# Mutating a nanobody against a Curtobacterium DUF222 protein

The target is a DUF222 domain-containing protein from an unclassified Curtobacterium, possibly a single domain of it.

Target sequence: MTDANDTRRPEQDAAKLGLVVVGEAAALQSGDEAAMDASEANIRETVDELVDVPLTDRQEEVMERLAQAGGTLTAGLSGALAARTGTSVDDVLEGAARSIVWQERLTEEREDAGPSDIGRQDDQDGQQPA

Starting nanobody, numbered sequentially along the chain: QVQLQESGGGLVQAGGSLRLSCAASGSIESILFAGWYRQAPGKLRELVAAIASDDSAYYADSVKGRFTISRDNAKNTVYLQMNSLKAEDTAVYYCNALIKSRGRLGFYWGQGTQVTVSS

In silico complex, binder last:
Amino acid sequence: MTDANDTRRPEQDAAKLGLVVVGEAAALQSGDEAAMDASEANIRETVDELVDVPLTDRQEEVMERLAQAGGTLTAGLSGALAARTGTSVDDVLEGAARSIVWQERLTEEREDAGPSDIGRQDDQDGQQPA
Amino acid sequence: QVQLQESGGGLVQAGGSLRLSCAASGSIESILFAGWYRQAPGKLRELVAAIASDDSAYYADSVKGRFTISRDNAKNTVYLQMNSLKAEDTAVYYCNALIKSRGRLGFYWGQGTQVTVSS
Repeated sequence: MTDANDTRRPEQDAAKLGLVVVGEAAALQSGDEAAMDASEANIRETVDELVDVPLTDRQEEVMERLAQAGGTLTAGLSGALAARTGTSVDDVLEGAARSIVWQERLTEEREDAGPSDIGRQDDQDGQQPA
Repeated sequence: QVQLQESGGGLVQAGGSLRLSCAASGSIESILFAGWYRQAPGKLRELVAAIASDDSAYYADSVKGRFTISRDNAKNTVYLQMNSLKAEDTAVYYCNALIKSRGRLGFYWGQGTQVTVSS
């Protein structure tokens, strides 16, 4: 029988939610109706999947609005960053997706390894997505 | 009109290998970021692997060393090579991708392909 243990990993949940927000920002930036529809469905499905108890209609609405607000903010900030750095919004949004996924891995590795006082320069280990 | 189509799923013996493909169609200019997810019966959907435009890859701990994500830009296809398969890898596998088509960016999902690992 399936193990019902909900070994929830907050970092995995955060990465899934972050990618939903990036997808919403991409859809808002393009204005494409198919991309907007896909993002709306993905927001709804992700909230339903991650919340393991029934939500009231109001609670569900609040969660969806929060994801949409995050997408709107991300779209605007991505545009500003692209202009400042001379890159495209596309590259900025791809970088955001990478950073969300990579940050969850780095956070998890740090907690597993414990605090390290070894002078092995964390900056050498901190390669950034370019 | 962008579409993602997964293929390559099926039944395979434990210890075996399978290669999934996620082909993008619809005047694709570029795939900027892509991921593979899986959902086993009674479980939450989990991110398995992701690949960025520079081919940097992320892997979930449960598949590191066994799975490899890659892509072929000329074919607009993302692959998941799955080796040393275990019963716990049984799931519906989905791809998604951040795609530019006709100057427009969007984030799209495929319909999924079933992978079943038997002992």

All structures and outcomes here are computed rather than measured, with each mutation's effect inferred from a predicted interface.

## Trial 1: L32M, S53W and L105R

With L32M, S53W and L105R, the modelled interface deteriorates sharply, leaving no reliable pose. In the parent, the starting nanobody, L32 rests against target D90 and E94, S53 hydrogen-bonds to target E94, and L105 lies against target A26, D90 and L93. Tryptophan may crowd a small polar site, and arginine may suit the partly nonpolar patch poorly.

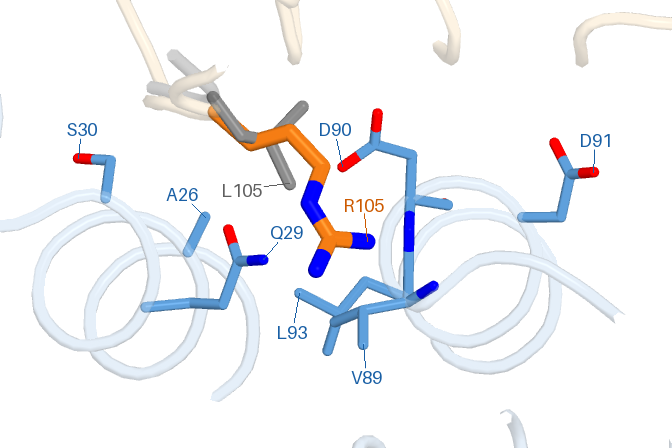
Binder L105R, overlaid on the parent's pose near target A26, S30, D90 and L93, with the old side chain gray, the new one orange and target residues blue. In every panel, a dashed line is a polar contact in that particular model; only those that persist from model to model count as bonds in the text.

## Trial 2: D54N, A57F and Y108R

D54N, A57F and Y108R also cause a large deterioration, and the binder cannot be placed with confidence. Asparagine lacks the charge for binder D54's salt bridge to target R98, a plausible cost. However, binder A57, which grazes target W102, and Y108, which meets target A35, change too, so the cause is unresolved.

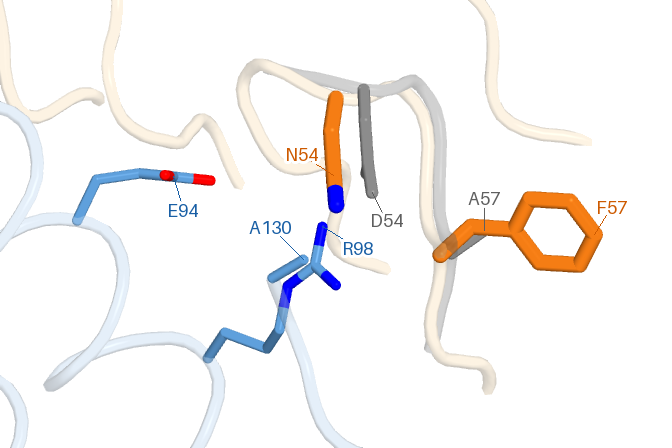
Binder A57F and D54N, overlaid on the parent's pose near target E94 and R98.

## Trial 3: Y58F and Y59F

The modelled interface deteriorates under Y58F and Y59F, each of which removes a CDR2 hydroxyl. Binder residue 58 stays against target V101 but exchanges target R105 for W102. Residue 59 has no consistent partner before or after. These small differences do not clearly explain the decline.

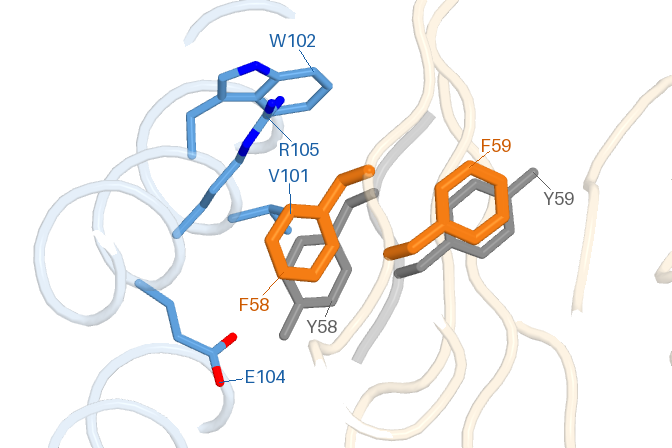
Binder Y58F and Y59F with target V101, W102, E104 and R105.

## Trial 4: F33Y and R104K

F33Y and R104K leave the modelled interface essentially unchanged, and the parent stays. The pose shifts: binder residue 33 keeps target A97 and V101 but trades R98 for L19, which binder Y37 also reaches. Binder K104 meets target S30 and D32 just as arginine did, suggesting that either long, basic side chain fits.

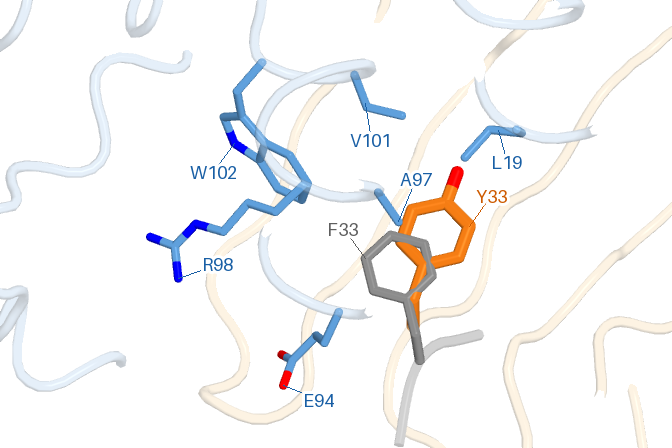
Binder F33Y with target L19, A97, R98 and V101.

## Trial 5: S56T, K100F and G106N

S56T, K100F and G106N bring a steep deterioration, with no dependable pose. Phenylalanine cannot reproduce the salt bridge from binder K100 to target D90. Threonine adds a branch where binder S56 hydrogen-bonds to target R98, and asparagine adds bulk where binder G106 skims target A26 and A35. Any of the three could contribute.

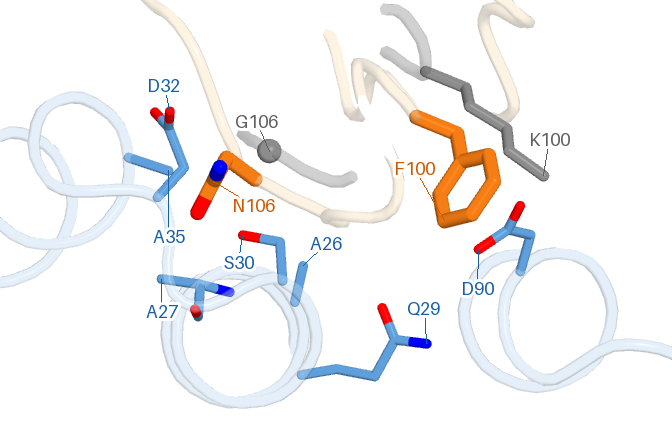
Binder K100F and G106N, overlaid on the parent's pose near target A26, A35 and D90.

## Trial 6: Y59E and L105N

After Y59E and L105N, the modelled interface deteriorates greatly and the placement becomes uncertain. Binder Y59 has no stable target contact, making CDR3 residue 105 the likelier cause. A polar amide probably replaces leucine poorly against target A26 and L93.

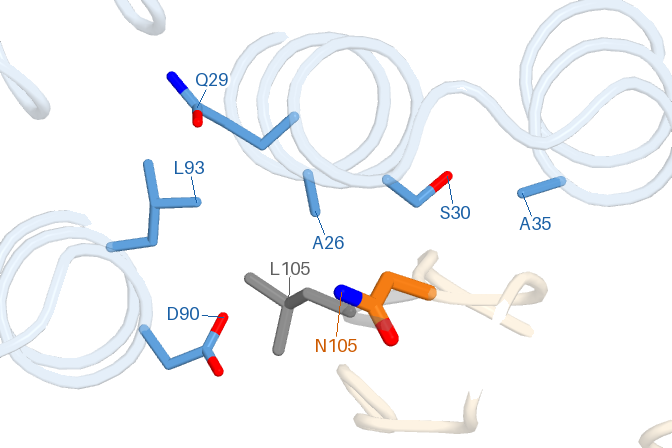
Binder L105N with target A26, S30, D90 and L93.

## Trial 7: Y59S and K100D

Y59S with K100D makes the modelled interface deteriorate severely, again without a trustworthy pose. Aspartate at binder position 100 would turn attraction to target D90 into repulsion. This is a reasonable explanation, although Y59S may contribute despite lying outside the parent's contacts.

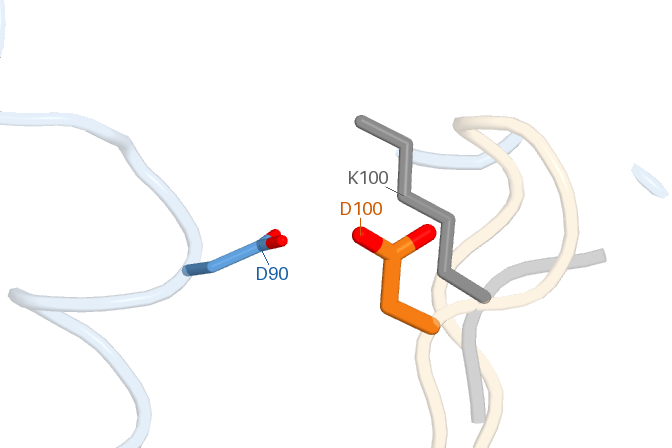
Binder K100D with target D90.

## Trial 8: L32S, S53D and L105S

A large deterioration follows L32S, S53D and L105S, and no convincing pose emerges. The serines remove most of the nonpolar surface of two contacting binder leucines. Aspartate at binder position 53 would also put a negative charge beside target E94, its former hydrogen-bond partner.

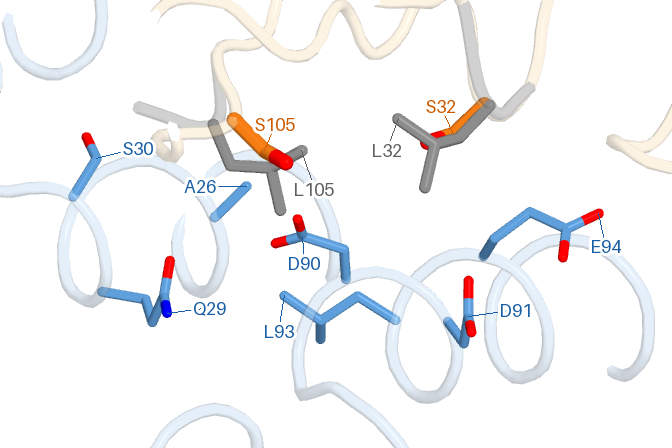
Binder L105S and L32S, overlaid on the parent's pose near target A26, D90, L93 and E94.

## Trial 9: S56E and L98F

With S56E and L98F, the modelled interface improves, and this variant becomes the parent. Binder E56 replaces a hydrogen bond to target R98 with salt bridges to R98 and R105, and also lies against target W102. Binder F98 leaves target L93 and E94 for V22, G23 and A97, whose small size plausibly accommodates a ring. Binder F107 gains a backbone hydrogen bond to target N42. Either mutation could account for the gain.

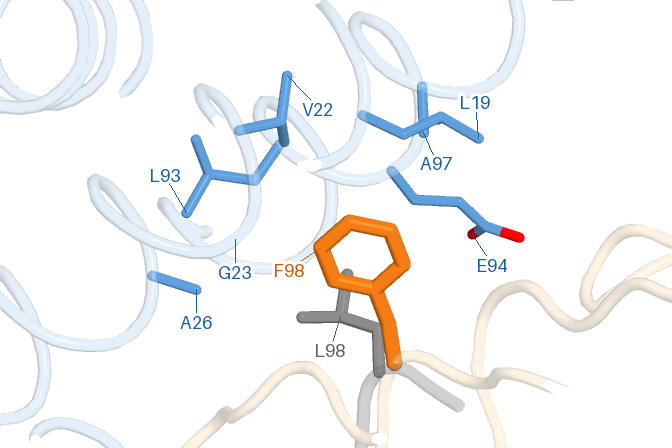
Binder L98F with target V22, G23, L93, E94 and A97.

## Trial 10: S53N, F98W and F107V

The modelled interface deteriorates heavily with S53N, F98W and F107V, and its pose is no longer reliable. Tryptophan may overfill the site of binder F98, while valine may fall short of target L19 and G23, which binder F107 covers. Asparagine could also disturb binder S53's hydrogen bonds to target E94.

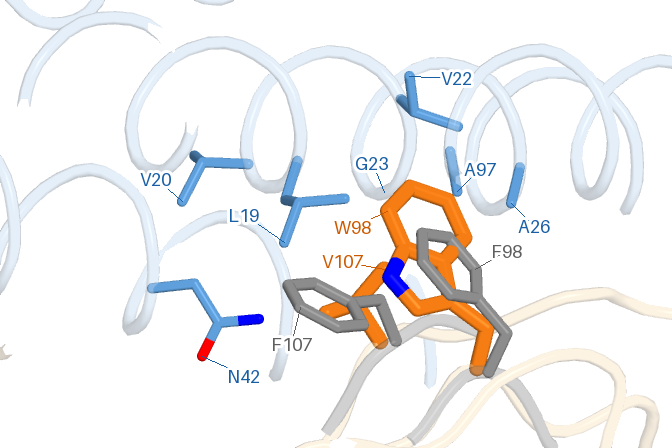
Binder F98W and F107V, overlaid on the parent's pose near target L19, V22, G23 and A97.

## Trial 11: L32N and A52D

L32N and A52D make the modelled interface deteriorate. Binder N32 only brushes target E94, where leucine made fuller contact. Binder D52 gains a salt bridge to target R98 but sits near the like-charged target E94, and binder D54 and E56 both lose their bridges to R98. The added acid appears to compete with its neighbours, and a regained bridge from binder R45 to target E49 does not compensate.

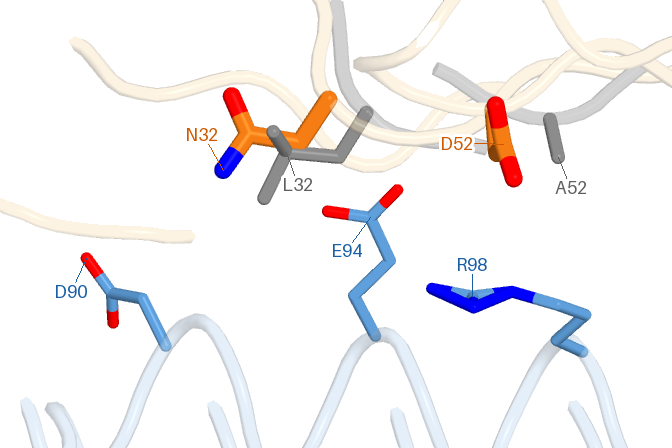
Binder A52D and L32N with target D90, E94 and R98.

## Trial 12: D54Y and Y58L

D54Y and Y58L produce a major deterioration, with the binder's position left in doubt. As in trial 2, binder residue 54 loses the charge that pairs with target R98. Leucine also replaces binder Y58's ring against target V101, W102 and R105, so the two effects cannot be separated.

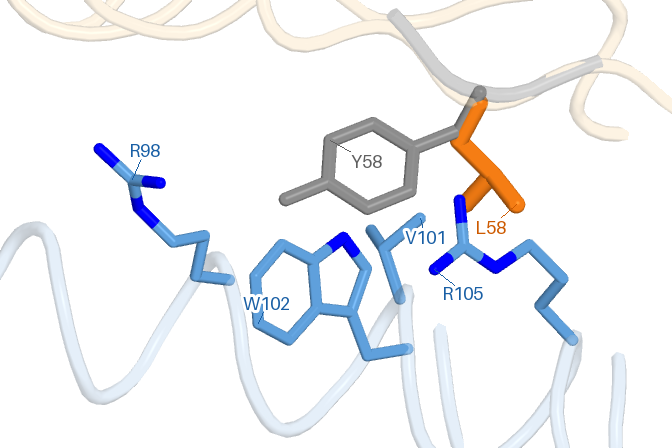
Binder Y58L, overlaid on the parent's pose near target V101, W102 and R105.

## Trial 13: D55G and Y58V

The modelled interface improves with D55G and Y58V, and both are carried forward. Binder V58 gives up target V101 but retains W102 and R105, so a ring is dispensable here. Binder E56 now also rests against target R98, and binder Y59 gains a backbone hydrogen bond to target R105. Residue 55 has no lasting contact in either form, but glycine or the smaller valine may let CDR2 settle closer.

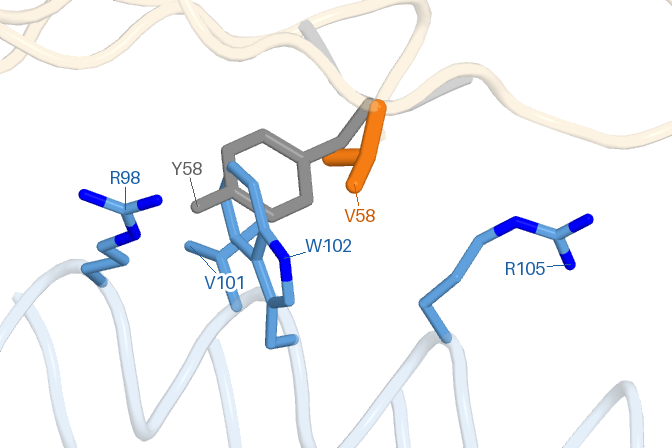
Binder Y58V with target R98, V101, W102 and R105.

## Trial 14: F33L, Y59R and R104K

F33L, Y59R and R104K improve the modelled interface, giving a new parent. Binder L33 keeps target E94 and A97, loses R98, V101 and W102, and adds a backbone hydrogen bond to E94. Binder R59 preserves the backbone bond to target R105. Binder K104 still touches target S30 and D32, but exchanges a salt bridge with D32 for a hydrogen bond to the S30 backbone. The new bonds may outweigh the losses, though no mutation is isolated.

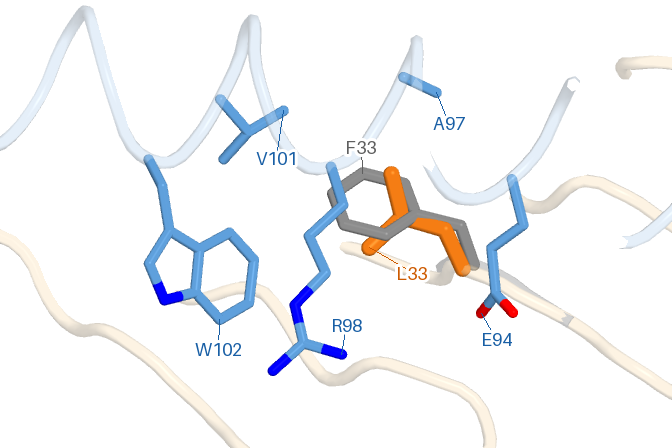
Binder F33L with target E94, A97, R98, V101 and W102.

## Trial 15: L32K and A52G

Under L32K and A52G the modelled interface holds level, and the parent is retained. Binder K32 keeps target E94 but loses D90, and forms no salt bridge with either. Binder G52 gives up alanine's contact with target R98. Elsewhere, binder L47 reaches target V101 and binder D61 is no longer near the like-charged target E109, perhaps offsetting these losses.

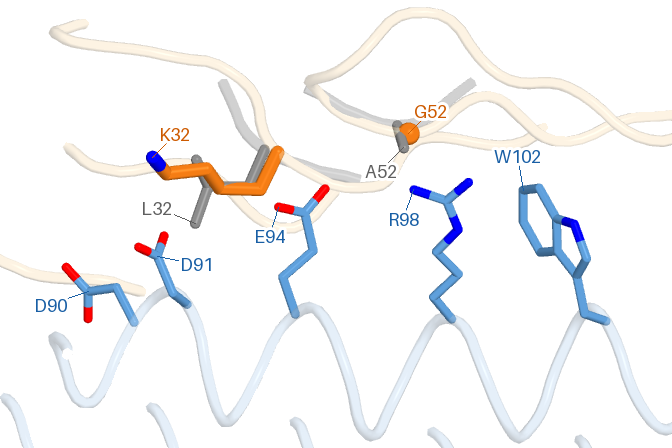
Binder L32K and A52G with target D90, E94, R98 and W102.

## What the target wants from a binder

The best design comes from trial 14 and carries F33L, D55G, S56E, Y58V, Y59R, L98F and R104K. Its modelled interface is confidently predicted and greatly improved over the start.

Final sequence: QVQLQESGGGLVQAGGSLRLSCAASGSIESILLAGWYRQAPGKLRELVAAIASDGEAVRADSVKGRFTISRDNAKNTVYLQMNSLKAEDTAVYYCNAFIKSRGKLGFYWGQGTQVTVSS

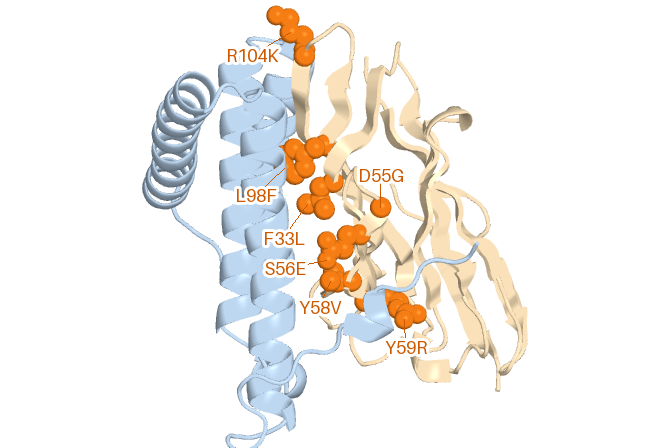
The whole final complex, with the target pale blue, the binder pale orange and side chains that differ from the start as orange spheres.

In CDR2, the predictions favor acids at 54 and 56 facing target R98, a small uncharged residue at 52, and serine at 53 bonded to target E94. Compact V58 suffices against target W102, while residue 59 binds target R105 through its backbone. In CDR1, leucines at 32 and 33 lie along target D90, E94 and A97, although lysine at 32 appears tolerable.

In CDR3, they favor nonpolar F98, L105 and F107 over the target surface formed by L19, V22, G23, A26, L93 and A97. Binder K100 pairs with target D90, and a basic residue at 104 suits target S30 and D32.

The predictions argue against acids at binder positions 52, 53 or 100, loss of charge at 54 or 100, polar replacements at 105, and enlarging 53 or placing tryptophan at 98. Because every trial combines mutations, each of these preferences remains an inference.